User: My target is V-type proton ATPase subunit G from Helotiales: MSAQNSAGIQTLLDAEREAQKIVQRGWCSGARVSIEQVANVYHVQLENLMIADRTKRVKEARDEAKKEIDEYKKQKDVEFKKFESEHTSGNKKAEEDASKDAEVKIKEIQEAGKKGQDQVVKDLLKAVIDVKPVVPDRIEVPK

My starting minibinder is: SIRRLIRRFARKAKKIAENGGDPDEVRRLMKEKEEEAEKMPSERDKVFFVINVYTIIMKEMAQ

Predicted complex (target, then binder):
């Protein structure tokens, strides 16, 4: 049997087979063969063909919808993984940059503190030695 | 030719089936052809006409 058989062709073959049975039985027995008898056989098979066609079209629509959903999921998975990689890498780099900035600022504060400490001591000593008294202009009475 | 007319009729029946398939509408169309068959002069002519009509319709719908 060829793998190319379709439900529609099989339905047609079934109808032909049943119609042949009706005609052969009637003509061999001398009985009349009415168009109603033959038509009823074909009506049954035609209805089966219409039902099978509807079922096939519903299945095809479901398969196409599933394919589109699967493609959408794959696309969103790719986008999510790309975002996740970029987000994770960015957070790690941001943490590293912040740690480096903190180290630099700590060193700057330490150096500024040391220089400032030395400068304040120097300024205090200089101010004590070099300050000249300023005599007030007004005359205080003691009393 | 009558074969061409039958194919045109078969495509009408196929379109009905594709549009949601009201079996009663298709059956009514088939009854029209059965009434044409009743006008044939012999039982054998009537039977062959009906067989030819349904065969062509089912072939069209199977494609």
């Amino acid at each position: 049997m060829s793998a190319q058989n379709s439900a529609g062709i099989q339905t047609l073959l079934d109808a032909e087979r049943e119609a042949q049975k009706i005609v052969q039985r009637g003509w061999c027995s001398g009985a009349r063969v009415s168009i109603e008898q033959v038509a009823n056989v074909y009506h049954v098979q035609l209805e089966n063909l219409m039902i099978a066609d509807r079922t096939k079209r519903v299945k095809e629509a479901r398969d196409e919808a599933k394919k589109e959903i699967d493609e959408y999921k794959k696309q969103k998975d790719v986008e999510f993984k790309k975002f996740e990689s970029e987000h994770t890498s960015g957070n790690k780099k941001a943490e590293e940059d912040a740690s480096k900035d903190a180290e630099v600022k700590i060193k700057e504060i330490q150096e500024a503190g040391k220089k400032g400490q030395d400068q304040v001591v120097k300024d205090l000593l200089k101010a004590v030695i070099d300050v000249k008294p300023v005599v007030p202009d007004r005359i205080e009475v003691p009393k | 030719s009558i074969r061409r007319l039958i194919r045109r009729f078969a495509r009408k029946a196929k379109k009905i089936a594709e549009n949601g398939g009201d079996p009663d509408e298709v059956r009514r169309l088939m009854k029209e052809k059965e009434e044409e068959a009743e006008k044939m002069p012999s039982e054998r002519d009537k039977v062959f006409f009906v067989i030819n009509v349904y065969t062509i319709i089912m072939k069209e719908m199977a494609q």

Where does it sit?

Reply: Its third helix lies along a largely nonpolar target surface, from W27 and V33 past Y42 and L46 to L12 and L49. Its second helix runs alongside. All structures and binding effects here are computed, with no experimental test.

User: Can I order R27Q with Y54I without losing binding?

Reply: No, predicted binding drops. In helix 2, R27 hydrogen-bonds to target H43, while Y54 in helix 3 covers target A39, Y42 and H43. Shorter side chains may not reach as far, but this candidate cannot be placed reliably.

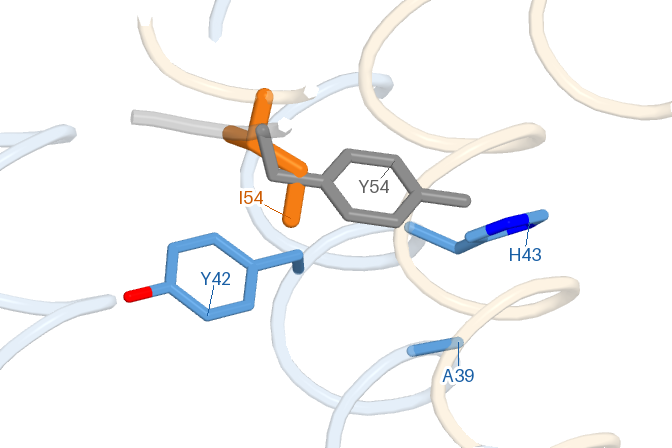
Y54I overlaid on the earlier pose near target A39, Y42 and H43, with the old side chain gray, the new orange and target residues blue. Here and below, any dashes link polar atoms that lie close in one sampled model; the discussion ignores those that don't recur across predictions.

User: What happens with A17G and E43M?

Reply: Binding likely goes down. A17 in helix 1 touches target M50. E43 in helix 3 forms a salt bridge with target R32 and a hydrogen bond to the target's V33 backbone. Methionine cannot supply that charge, and glycine may loosen the helix. The new pose is uncertain.

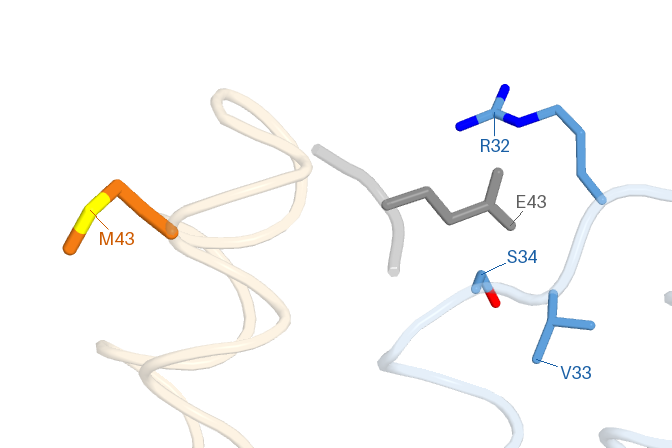
E43M overlaid on the earlier pose near target R32, V33 and S34.

User: Does E38D with E43I bind more tightly?

Reply: No, it is predicted to be weaker, with no dependable pose. Aspartate shortens the side chain by which helix 2 meets target I35, and isoleucine removes the acid facing target R32.

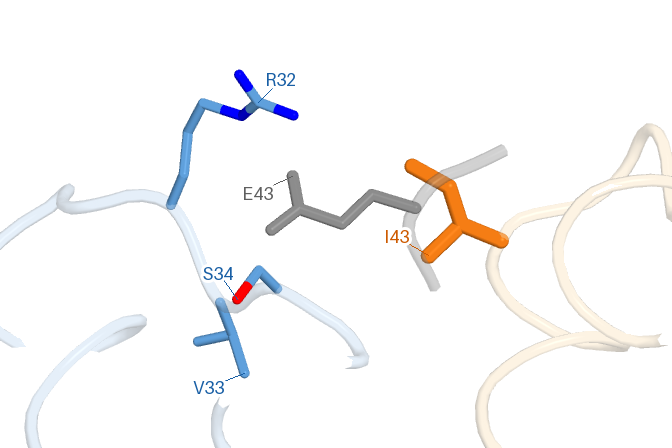
E43I overlaid on the earlier pose near target R32, V33 and S34.

User: Is K46R with I51M safe to order?

Reply: Yes, predicted binding improves. Both sit in helix 3. R46 keeps lysine's contact with target I35, despite approaching the positive target R32. M51 retains target Y42 but leaves V38, and binder V47 gains target W27. That extra nonpolar contact may help, though neither replacement is tested alone. Both carry forward in the best design so far.

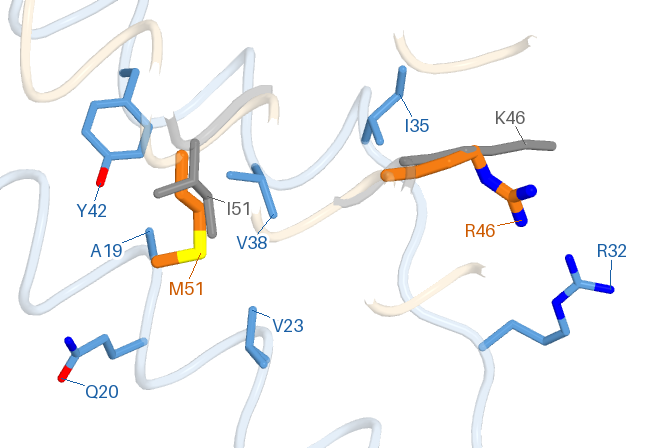
I51M and K46R near target R32, I35, V38 and Y42.

User: What do R44S and M58L do?

Reply: Binding likely falls sharply. In helix 3, R44 rests against target W27, and M58 nestles among target L12, Y42, Q45, L46 and L49. Serine is short and branched leucine may fit poorly, but the new contacts are unresolved.

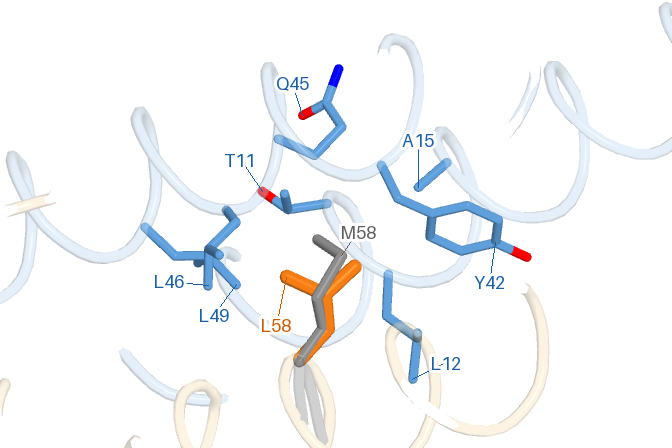
M58L near target L12, Y42, Q45, L46 and L49.

User: Is R46V with K59A tighter?

Reply: No, it is modeled as much weaker, without a reliable placement. The long stems of R46 and K59, both in helix 3, touch target I35 and L12 respectively. Trimming them plausibly sacrifices that packing.

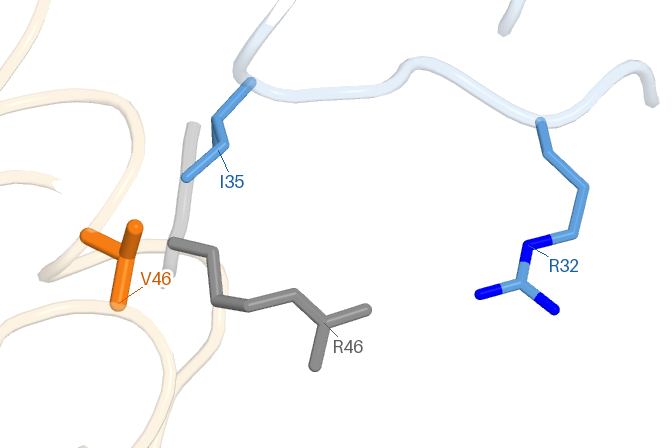
R46V overlaid on the earlier pose near target R32 and I35.

User: Can I order E43D with A62I and keep binding?

Reply: Yes, a large gain is predicted. Near the binder's C-terminus, A62 touches only target G8, whereas I62 also reaches N5, I9, L12 and L49. D43 stays against target R32 and V33, trading the hydrogen bond to V33 for one to W27. Binder E38 now pairs with target R32, and binder T55 with target E16. Better nonpolar filling and polar pairing could both contribute. This becomes the best design so far.

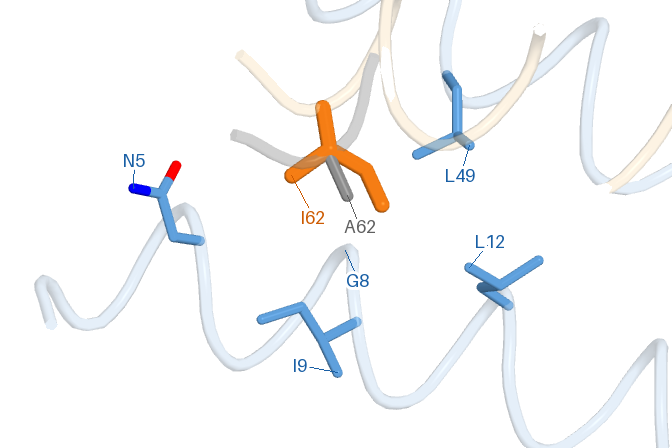
A62I near target N5, G8, I9, L12 and L49.

User: What happens with M40F and T55S?

Reply: Binding likely drops steeply. Loop position 40 has no lasting target contact either way, and S55 in helix 3 keeps threonine's hydrogen bond to target E16. Elsewhere, binder A17 and G21 lose hydrogen bonds and M51 leaves target Y42, while helix 2 gains contacts. The replaced residues' own contacts do not explain the drop.

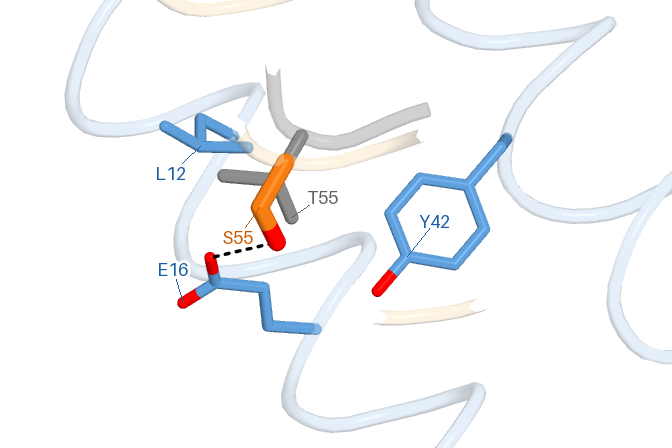
T55S near target L12, E16 and Y42.

User: Does G21R with E34L bind more tightly?

Reply: Yes, in the prediction. In the first loop, G21's backbone hydrogen bond to target R54 gives way to R21 lying against target D53, though near the positive R57. L34 in helix 2 keeps glutamate's contact with target A39, a neighbor that may suit leucine better. Binder Y54 also gains a hydrogen bond to target H43. Both replacements join the best design so far.

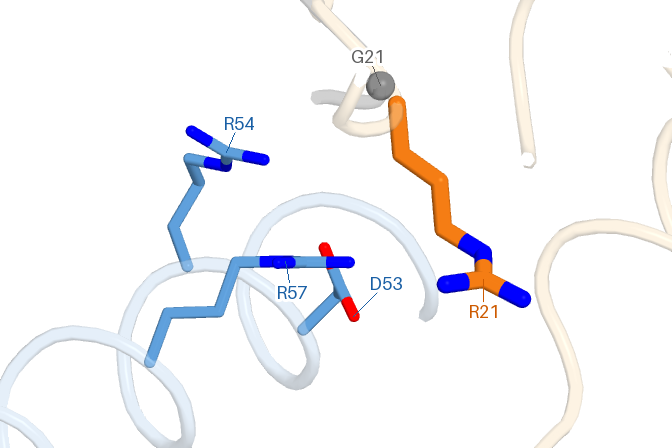
G21R near target D53, R54 and R57.

User: Could I safely order R21F with V47F?

Reply: No, expect a large loss of binding. F21 only grazes target D53 and R54. In helix 3, V47 fits among target V23, W27 and V33, while F47 leaves W27 for S34, I35 and V38. The bonds from binder E38 to target R32 and binder D43 to target W27 disappear, suggesting the ring disturbs this corner.

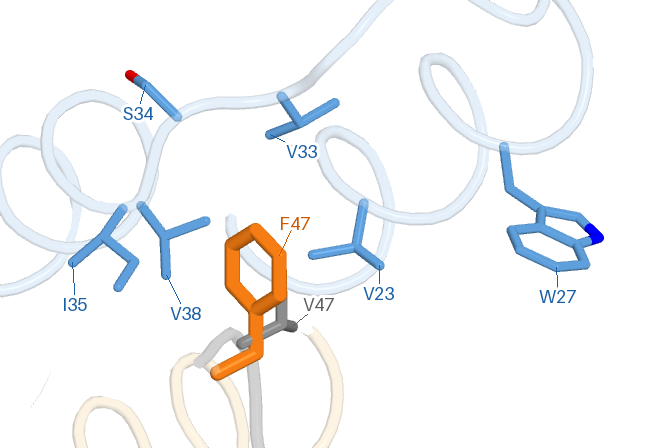
V47F near target V23, W27, V33, S34, I35 and V38.

User: How does binding respond to R21Q and D22H?

Reply: It likely goes far down, and the pose is unresolved. Glutamine removes the positive charge beside target D53. Binder D22 has no consistent target contact, so any effect there may come through loop shape.

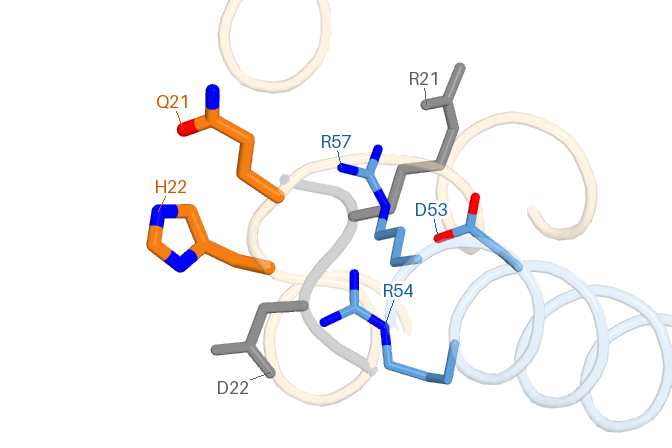
R21Q and D22H overlaid on the earlier pose near target D53, R54 and R57.

User: Is D43G with Y54F tighter?

Reply: No, predicted binding is far weaker, with no trustworthy pose. Glycine lacks the side chain that now bonds to target W27 and the V33 backbone. Phenylalanine keeps the ring but loses the hydroxyl available to target H43. Either loss could matter.

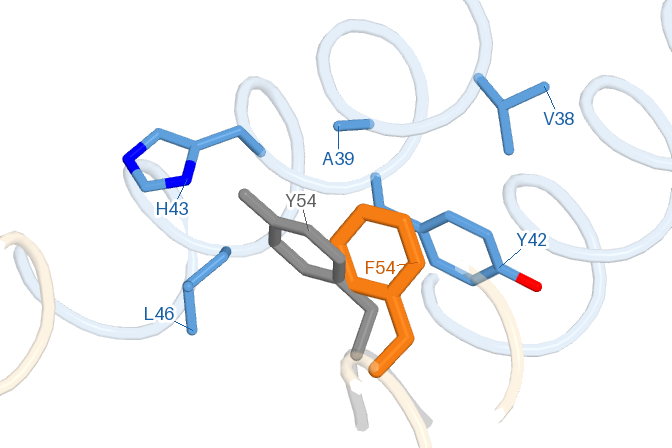
Y54F overlaid on the earlier pose near target A39, Y42, H43 and L46.

User: Can I order R27L with I57K without worry?

Reply: No, binding likely drops heavily. R27 now forms a salt bridge with target E47 and touches M50, while I57 in helix 3 meets target L46. The candidate removes a paired charge and puts a charge at a nonpolar contact, though where it settles is unclear.

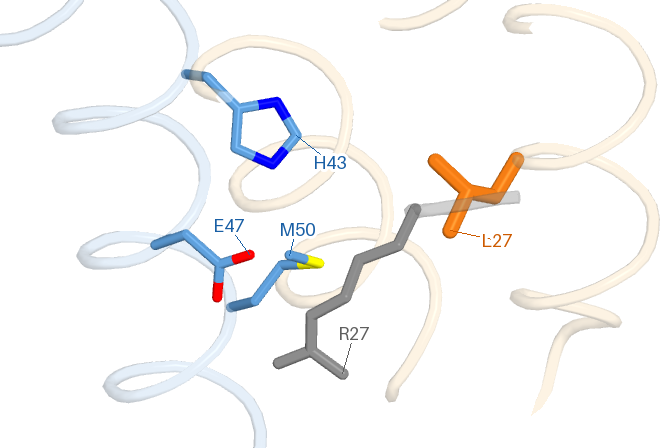
R27L overlaid on the earlier pose near target H43, E47 and M50.

User: What happens with V50I and M51K?

Reply: Binding likely stays put. In helix 3, I50 keeps valine's contacts with target I35 and A39. K51 still touches target Y42, perhaps because its stem mimics methionine. Binder E38 loses its salt bridge without an evident net cost. The best design so far keeps V50 and M51.

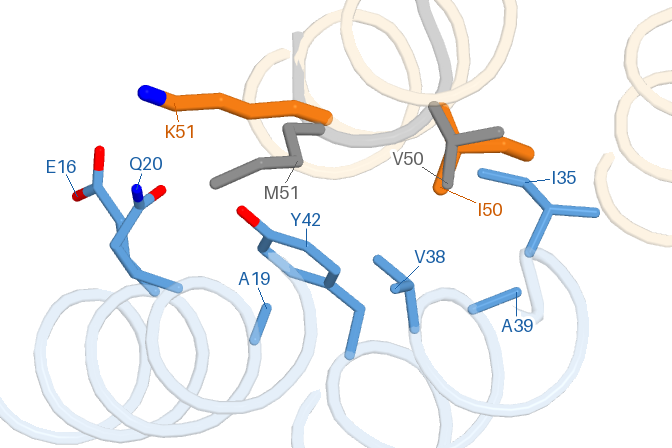
M51K and V50I near target I35, A39 and Y42.

User: Does R44E with V50L bind more tightly?

Reply: No, it is computed to be much weaker. The binder shifts, position 44 leaves target W27, and position 50 leaves target I35 and A39. Binder E38, D43 and R46 all lose target R32. Charge reversal or leucine's different branching could be responsible.

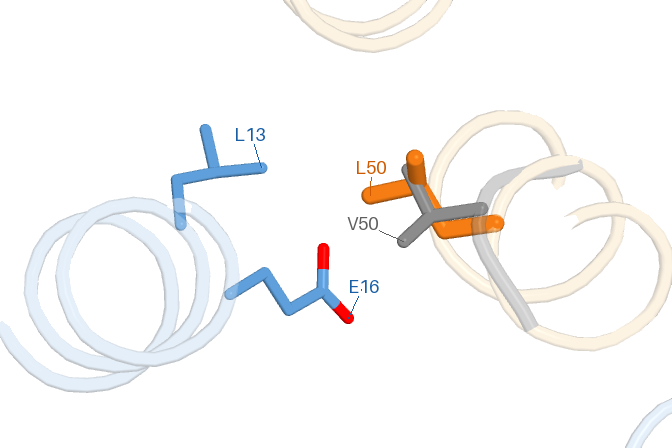
V50L near target L13 and E16, with the old binder overlaid on the new pose.

User: Is T55E with Q63P safe to order?

Reply: No, a steep drop is predicted, with no clear placement. T55 touches target L12 and hydrogen-bonds to E16, which glutamate would probably repel. At the binder's tip, proline removes the glutamine that bonds to target K56.

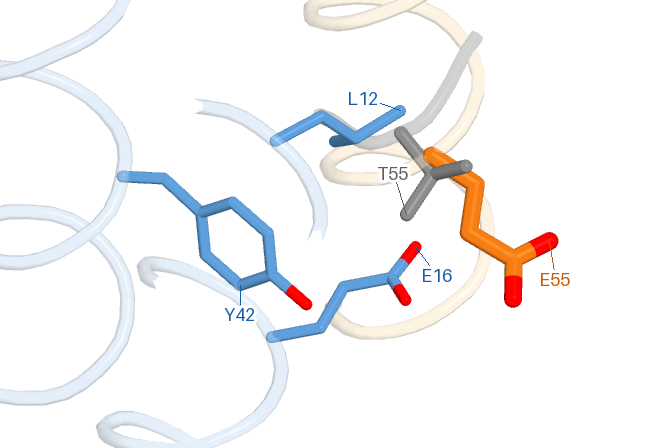
T55E overlaid on the earlier pose near target L12, E16 and Y42.

User: What do M51F and I62L do?

Reply: Binding likely declines greatly. F51 abandons target Y42 for A19, Q20, V23 and V38, so a rigid ring may fit worse than an aliphatic chain. L62 keeps target G8, I9 and L49 but loses N5. Binder R21 also loses target D53.

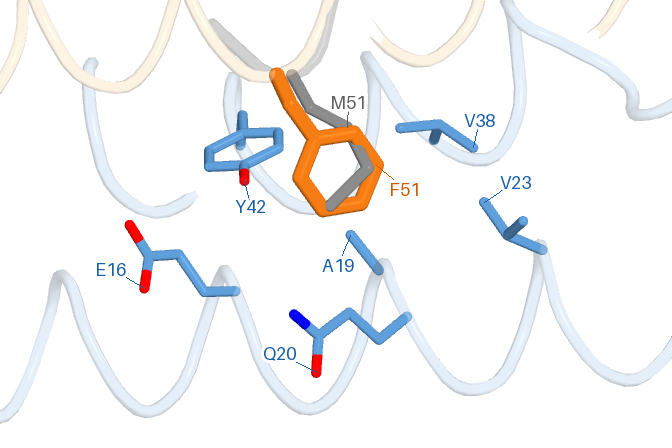
M51F near target A19, Q20, V23, V38 and Y42.

User: Is R27Y with E38F tighter?

Reply: No, it is predicted to be far weaker, and its pose is uncertain. Neutral rings cannot maintain helix 2's salt bridges to target E47 and R32.

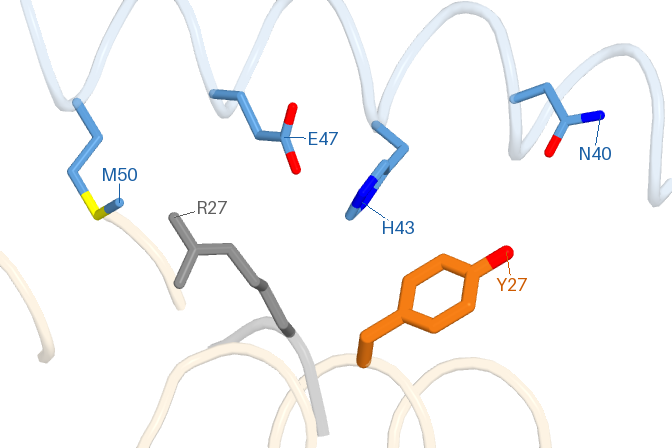
R27Y overlaid on the earlier pose near target H43, E47 and M50.

User: Can I order D43T with I62L and keep binding?

Reply: No, predicted binding falls sharply. T43 merely brushes target W27 and V33, where aspartate makes hydrogen bonds, and binder E38 and R46 lose target R32. L62 again misses target N5, though it gains L12. The disrupted polar cluster is a plausible cause, but leucine may share the blame.

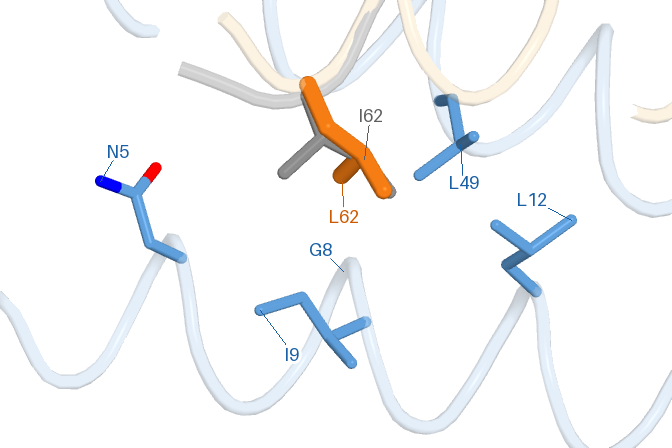
I62L near target N5, G8, I9, L12 and L49.

User: Which design is best overall?

Reply: The one carrying G21R, E34L, E43D, K46R, I51M and A62I. It has a confidently modeled interface and is predicted to bind far better than the start: SIRRLIRRFARKAKKIAENGRDPDEVRRLMKEKLEEAEKMPSDRDRVFFVMNVYTIIMKEMIQ

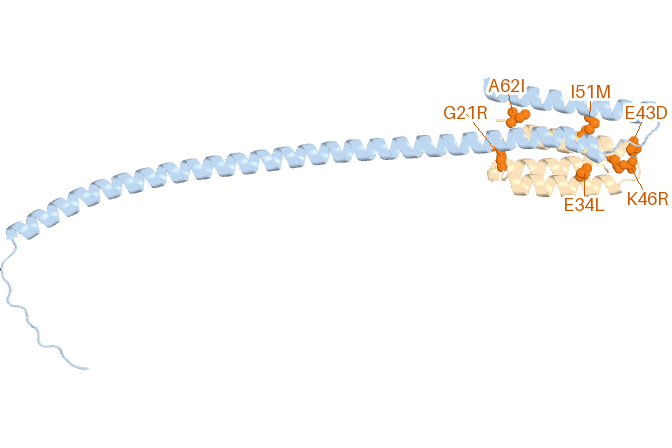
The final complex, with the target pale blue, the binder pale orange and side chains differing from the start as orange spheres.

User: What does this target want from a binder?

Reply: The predictions favor a continuous packing surface along helix 3, although paired replacements leave individual contributions uncertain. That means compact V47 by target W27, valine or isoleucine at 50 by target I35, flexible methionine or lysine at 51, and Y54 by target Y42 and H43. I57, M58 and I62 extend it across target L46, L49 and the N-terminal helix, supported by the long stems of R44, R46 and K59.

Around that surface, they favor matched polar groups: binder D43 by target W27 and V33, binder E38 by target R32, binder R27 by target E47, binder T55 by target E16, and binder R21 by target D53.

They disfavor candidates with rings at 47 or 51, no acid at 43, no arginine at 27, or an acid facing target E16. Even leucine at 50, 58 or 62 appears only in candidates predicted to be much weaker, so shape seems to matter alongside hydrophobicity.